Editing a minibinder against very short patch repair endonuclease

The starting design is a 94-residue minibinder that lays its first and third helices against the very short patch repair endonuclease of Cellvibrionales. All structures and outcomes here come from computation, not measurement.

Target sequence: MTDIVDKSTRSQMMSRIRGRDTKIEVRVRKALWHKGFRYRIPSQRNYLGLPGIPDLVFPKHRAVILLNGCFFHGHDCHLFRLPGQNRETWSKKIRDNRERDVRFGRIRRQKGWKTLTIWECALRGKSKLPFDYVIRVTTDWLLLDTMDASIEGAQK

Starting design: MSEKKKEMLKELKEMLFFLIAYMNFHIGEIDNKEIKKEIKDLRKRAKKLKKRAQNGEVNKKIFEELEEVIDEFEEALDKADEEEEKEEEEEEED

Here is the predicted structure of the unmutated complex.
């Protein structure tokens, strides 16, 4: 039986709702590809034994890059606020997401993968950083760093 | 309703739940009245889709309408980012 809307499309829609802008994601991917960094975009869970479905996987560098929406992942920044209505339900959802993020990060480290998280606040809104700076930090990290890292928006 | 359709309906409801909350946040953060109004109008459309999903509607049409709302919402956010970049450039030159 054919899906009403295929799973890939629904997954992309959910990612966009979670704060991942299509144009920004493409811009990041194209900049990295242009600079010679080759990535895979998994469509299924457990790609190369990695938990969940990471956004960008760089097998040569044994690296994962996550493009995280600040609201959905409960990032402690200017962009994150719990909704006024249904606060208990939202608190549980955000807590569950944070716990999953920690667990997945631990699994990646145990398997020898490094992770860079680029937060929505670094790429959009009043706190966004210069795009070329974000790309430079990312490529330097891919080449030179062995530890997990994050890129956050400017403090305001 | 098939098990597959039940799961897709659950996904649709979750998408709409998150989308409306995310829109509400941006309505509060954006200063430009015209862009804010655009997002408020999109929120009305998302709430209508939410009501249809609560009544059990899960089909290609509602997903297409949701995607249109998401597309327009991202465009509105891009407009807000562009205005912020212009304001920053003017301040640096002054």
């Amino acid at each position: 039986m054919t899906d009403i809307v295929d799973k890939s499309t629904r997954s992309q829609m959910m990612s966009r709702i979670r704060g991942r802008d299509t144009k920004i994601e493409v811009r990041v991917r194209k900049a990295l590809w242009h600079k010679g960094f080759r990535y895979r975009i998994p469509s299924q869970r457990n790609y190369l034994g990695l938990p969940g479905i990471p956004d960008l996987v760089f097998p040569k560098h044994r690296a994962v890059i996550l493009l995280n929406g600040c609201f959905f992942h409960g990032h402690d920044c200017h962009l994150f606020r719990l909704p006024g209505q249904n606060r208990e339900t939202w608190s549980k959802k955000i807590r569950d997401n944070r716990e999953r993020d920690v667990r997945f990060g631990r699994i990646r480290r145990q398997k020898g993968w490094k992770t860079l998280t680029i937060w929505e606040c670094a790429l959009r809104g009043k706190s966004k950083l210069p795009f070329d700076y974000v790309i430079r930090v990312t490529t330097d990290w891919l080449l030179l760093d062995t530890m997990d890292a994050s890129i956050e928006g400017a403090q305001k | 309703m098939s098990e597959k359709k039940k799961e897709m309906l659950k996904e649709l409801k979750e998408m709409l739940f998150f989308l409306i909350a995310y829109m509400n946040f941006h309505i509060g953060e954006i200063d430009n009245k015209e862009i804010k109004k655009e997002i408020k109008d999109l929120r009305k459309r998302a709430k209508k889709l939410k009501k249809r999903a609560q009544n059990g509607e899960v089909n290609k049409k509602i997903f297409e309408e949701l995607e249109e709302v998401i597309d327009e919402f991202e465009e509105a956010l891009d407009k807000a980012d562009e205005e912020e970049e212009k304001e920053e450039e003017e301040e640096e030159e002054d």

Binder helix 1 covers a nonpolar stretch of the target that includes Met14, Ile17, Phe71 and Trp90. Helix 3 offers a row of acidic side chains to the target's Arg16, Lys23, Arg124 and Lys128. Each candidate is made from, and compared with, the working design, meaning the best so far.

What does F17M do in helix 1? Predicted binding is about the same, so Phe17 stays. Methionine meets target Trp90 and Lys93 as phenylalanine does, suggesting that these contacts do not require a ring.

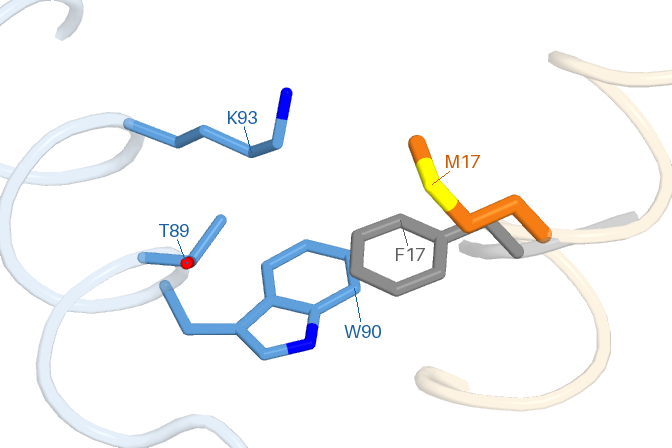
F17M beside target Thr89, Trp90 and Lys93, with the old side chain gray, the new one orange and target residues blue. These views use one predicted model apiece and draw its polar contacts as dashes; some don't hold up in repeat predictions, and the text doesn't count them.

How does E75I fare in helix 3? Computed binding hardly moves, and the edit is dropped. Isoleucine gives up a salt bridge to target Lys23 and finds no lasting partner, while binder Lys60 gains contact with target Asp3. That bridge appears dispensable.

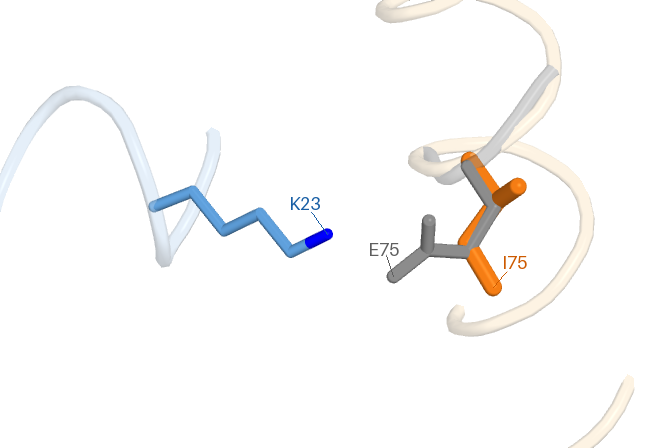
E75I with target Lys23.

What comes of K5E+M8E, early in helix 1? Predicted affinity increases, and this candidate becomes the working design. Binder position 5 largely lets go of target Ile4. Glu8 keeps methionine's contacts with target Ile4 and Arg10, adding a salt bridge to Arg10 and hydrogen bonds to the backbone of Ile4 and Val5. These plausibly outweigh the like charge of nearby target Asp3, though neither edit is tested alone.

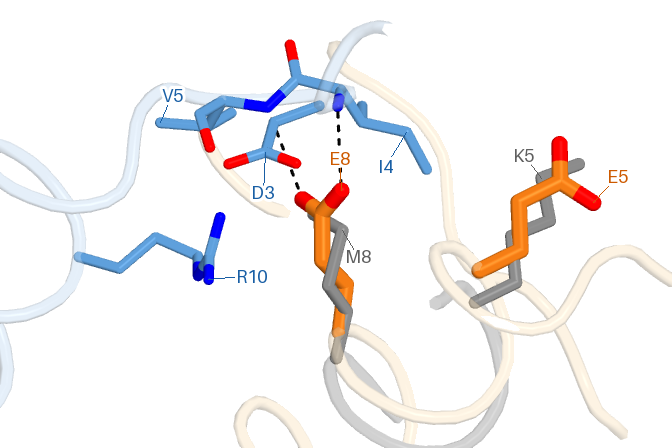
K5E+M8E near target Asp3, Ile4, Val5 and Arg10.

Does G28N, further along helix 1, matter? The predicted effect is neutral, and Gly28 remains. Like glycine, asparagine only grazes target Arg81.

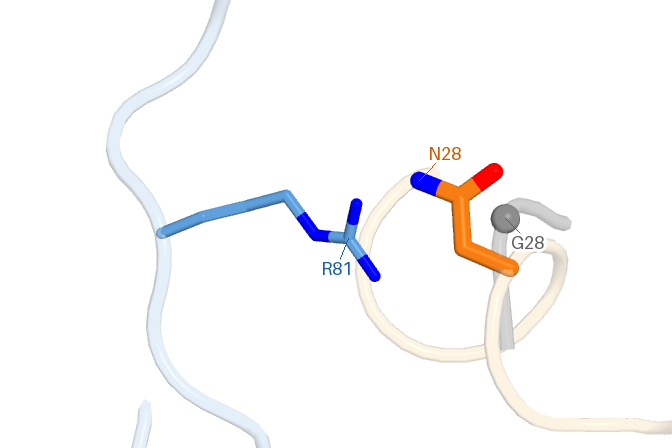
G28N beside target Arg81.

What about A21G+D78Q, one edit in each contacting helix? Predicted affinity is essentially unchanged, and neither is kept. Glycine loosens alanine's contact with target Phe71 and Trp90. Glutamine loses salt bridges to target Lys23 and Arg124 but also removes a negative charge near target Asp21, so the losses and the relief may offset each other.

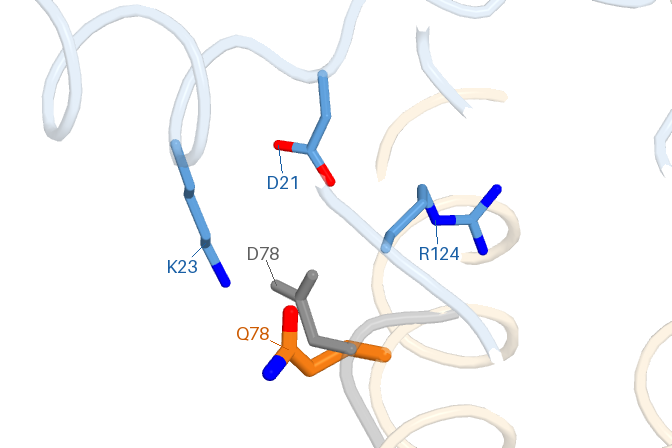
D78Q with target Asp21, Lys23 and Arg124.

How does helix 1 take E29M? Computed binding goes down, so Glu29 stays. Methionine exchanges a salt bridge with target Arg81 for contact with target His78, and binder Glu74 loses its hydrogen bond to the backbone of target Thr22. The charge pair seems worth more than the new packing.

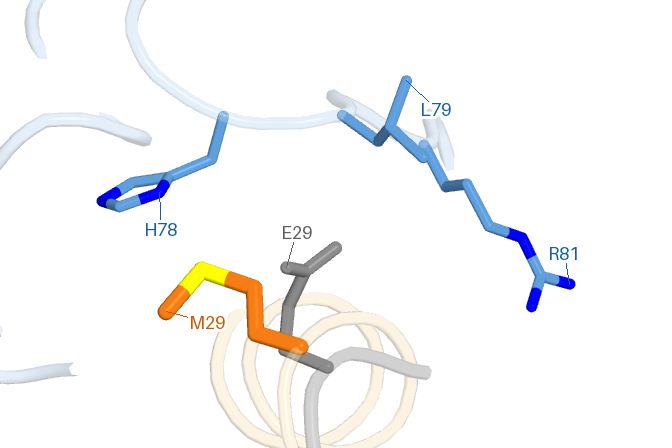
E29M among target His78, Leu79 and Arg81.

What happens with Y22D in helix 1? Predicted binding is far weaker, and the candidate is set aside. Tyrosine rests against target Ile17, Gly19 and Glu120 and hydrogen bonds to Glu120, whereas aspartate merely brushes Ile17. A short acid probably can neither fill this space nor partner the target's glutamate.

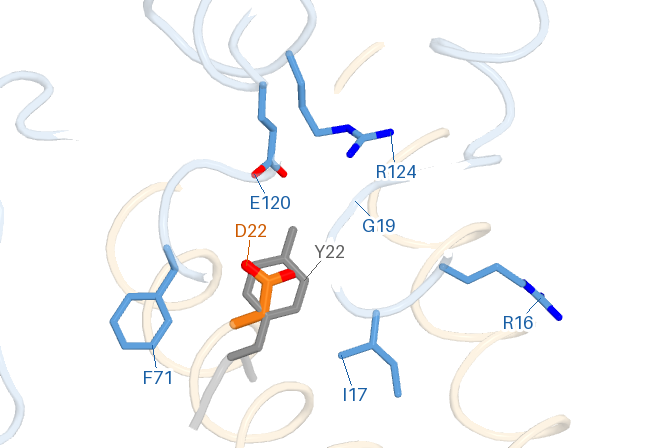
Y22D with target Ile17, Gly19, Phe71 and Glu120.

Where does E11Q+L77K lead? The predicted effect is negative, and both edits are discarded. In helix 1, Gln11 reduces a salt bridge with target Arg10 to a hydrogen bond. In helix 3, Lys77 keeps leucine's contact with target Arg124 but brings a like charge to it. Either edit could be responsible.

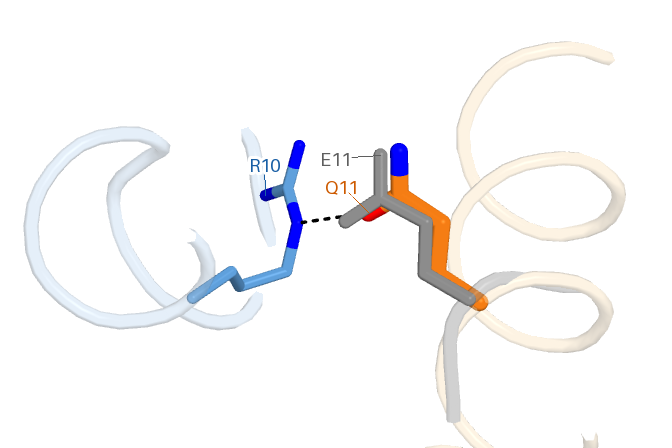
E11Q beside target Arg10.

What follows from F18E in helix 1? Computed binding goes up, and the edit joins the working design. Glutamate retains phenylalanine's contacts with target Phe72 and Trp90 and adds salt bridges to target Arg18 and Lys93. Binder Glu14 also pairs with Lys93, and binder Phe17 reaches target Asn86 and Thr89, although some contacts elsewhere lapse. This aromatic patch has a positive rim, which likely suits a carbon stem ending in an acid.

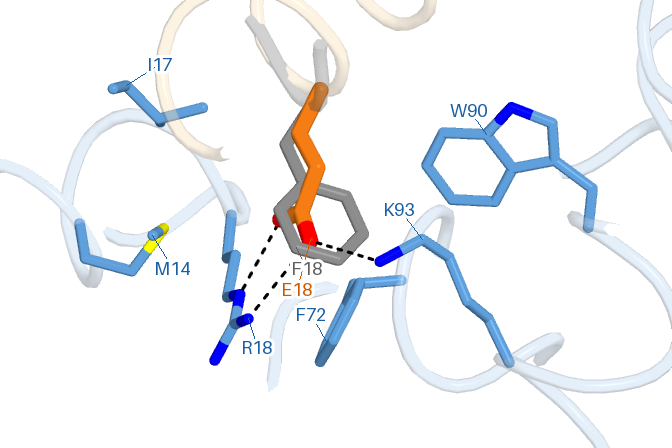
F18E among target Arg18, Phe72, Trp90 and Lys93.

And E84R, a charge reversal in helix 3? Predicted binding is stronger, so this edit is carried forward. Arginine gives up a hydrogen bond to the backbone of target Lys126 but lies against both Gly125 and Lys126. Elsewhere, binder Tyr22 regains packing with target Ile17 and Glu120, and binder His26 gains a hydrogen bond to Glu120. The benefit may come from how the whole binder settles, since arginine forms no salt bridge with the target.

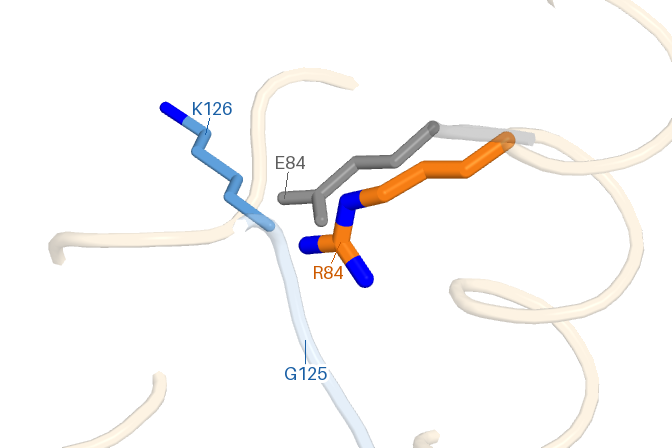
E84R with target Gly125 and Lys126.

What is the effect of E11A in helix 1? Predicted affinity decreases, and Glu11 is retained. Alanine loses the salt bridge to target Arg10, and neighbouring binder Glu8 loses part of its hold, including a hydrogen bond to the backbone of target Val5. This single edit supports the idea that position 11 needs its acid.

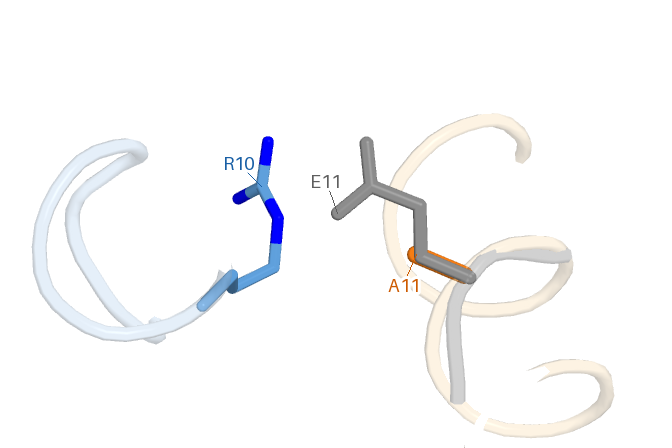
E11A near target Arg10.

How does D81H play out in helix 3? Computed binding goes down sharply, so Asp81 stays. Aspartate sits against target Arg124 and hydrogen bonds to the backbone of Gly125, while histidine makes only glancing contacts. Binder His26 also loses its bond to target Glu120. The ring probably fits poorly where a small acid serves as an anchor.

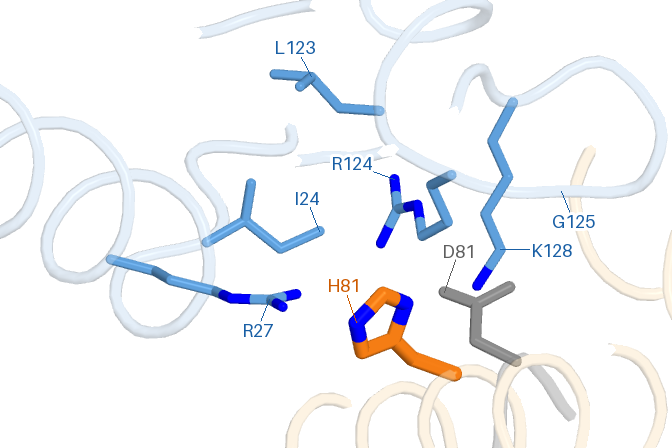
D81H among target Ile24, Arg27, Leu123, Arg124, Gly125 and Lys128.

What does H26D bring to helix 1? The predicted effect is strongly negative, and the edit is rejected. Histidine hydrogen bonds to target Glu120, which aspartate might instead repel. The candidate cannot be placed reliably on the target, however, so no new contacts are available to support that explanation.

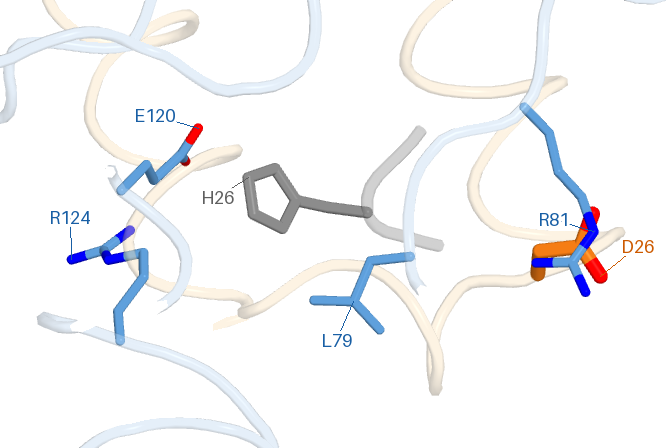
H26D laid onto the working design's pose, with target Leu79, Arg81, Glu120 and Arg124.

Does F25Y in helix 1 change anything? Predicted binding stays level, and Phe25 is kept. Tyrosine holds on to target Phe71 but not Leu79 or Phe80, while binder Glu29 gains contact with target Lys126. Either ring appears acceptable.

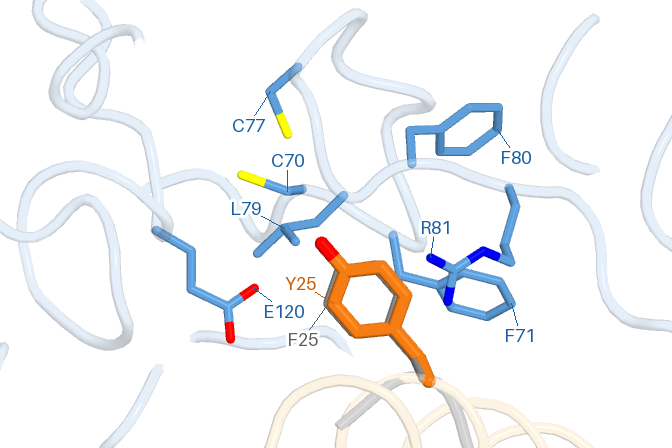
F25Y beside target Phe71, Leu79 and Phe80.

What if helix 3 carries R84V? Predicted binding is weaker, leaving Arg84 in place. Valine touches target Lys126 but no longer Gly125, and the binder's Tyr22 and His26 lose the contacts that arrived with arginine. This fits the idea that position 84 influences seating across the interface.

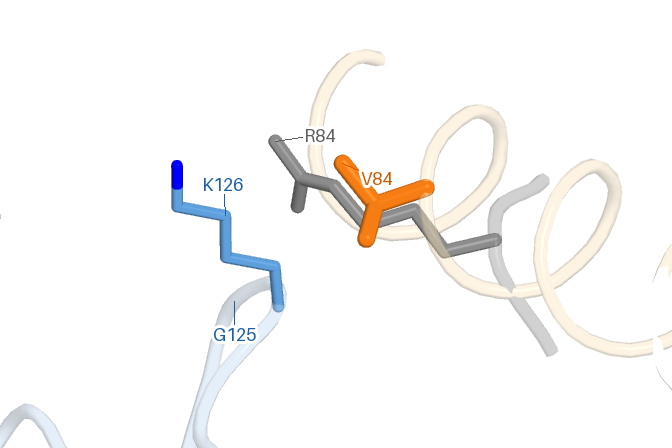
R84V with target Gly125 and Lys126.

How does E18D+V58A turn out? Predicted affinity decreases, and the pair is dropped. In helix 1, Asp18 keeps glutamate's contacts with target Arg18, Trp90 and Lys93, while Ala58, in a binder loop, mostly loses valine's contact with target Ile4. Lost packing is the visible change, but a cost from the shorter acid cannot be excluded.

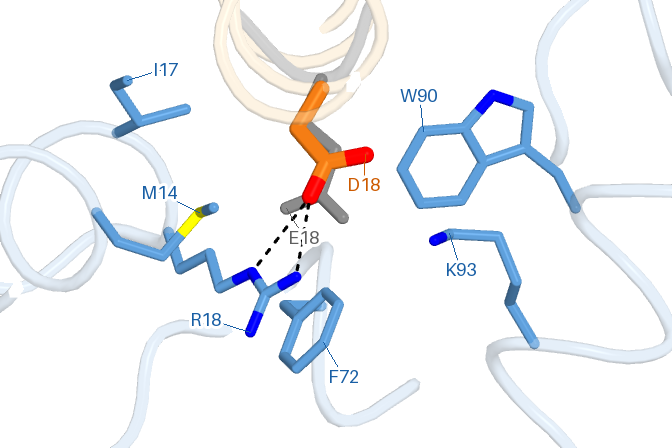
E18D among target Arg18, Phe72, Trp90 and Lys93.

What does E14D+A21E do to helix 1? Computed binding goes down steeply, and the working design stands. Asp14 loses glutamate's salt bridges to target Arg18 and Lys93 and most of its contact with Met14. Glu21 keeps alanine's contacts with target Phe71 and Trp90 and adds Pro83, placing a charge in nonpolar surroundings. Both are plausible costs, and their shares are unknown.

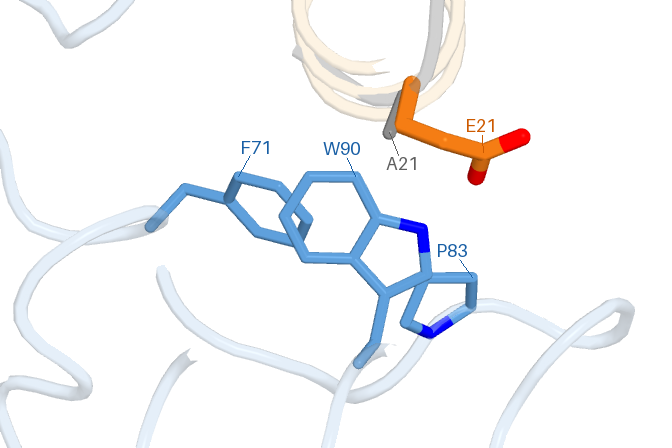
A21E with target Phe71, Pro83 and Trp90.

The best design overall carries K5E+M8E+F18E+E84R. Its predicted binding is far stronger than the starting design's, and its interface is modelled with confidence.

Final design: MSEKEKEELKELKEMLFELIAYMNFHIGEIDNKEIKKEIKDLRKRAKKLKKRAQNGEVNKKIFEELEEVIDEFEEALDKADEEREKEEEEEEED

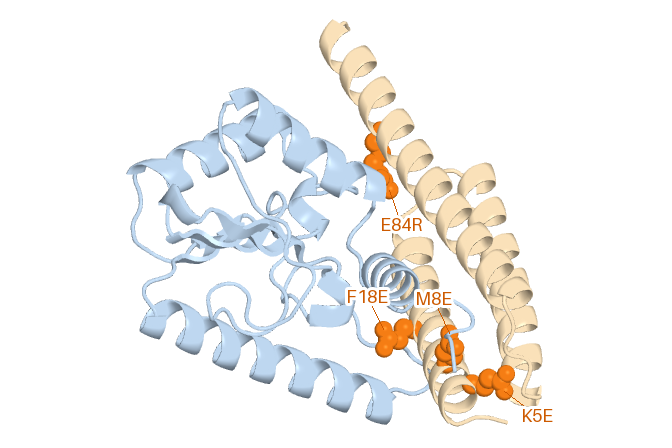
The final complex, with the target pale blue, the binder pale orange and side chains that differ from the start as orange spheres.

What, then, does this target want from a binder? Along helix 1, the predictions favor glutamates facing its positive residues: binder positions 8 and 11 at target Arg10, 14 and 18 at Arg18 and Lys93, and 29 at Arg81. They also favor binder Tyr22 and His26 as hydrogen-bond partners for target Glu120, with a nonpolar side chain at binder position 17, a small one at 21 and a ring at 25 over the target's aromatic patch.

On helix 3, the predictions favor Asp81 and Arg84 against the target loop from Arg124 to Lys126, while the salt bridges from binder positions 75 and 78 seem optional. Binder Met15, Leu66 and Ile70 cover target Met13, and binder acids surround target Arg16, though no edit tests them. The changes to avoid, by these predictions, are aspartate at binder position 22 or 26, histidine at 81, valine at 84 and loss of the acid at 11 or 29. Paired edits also cast doubt on shortening the side chains at 14, 18 or 58 and on adding charge at 21 or 77.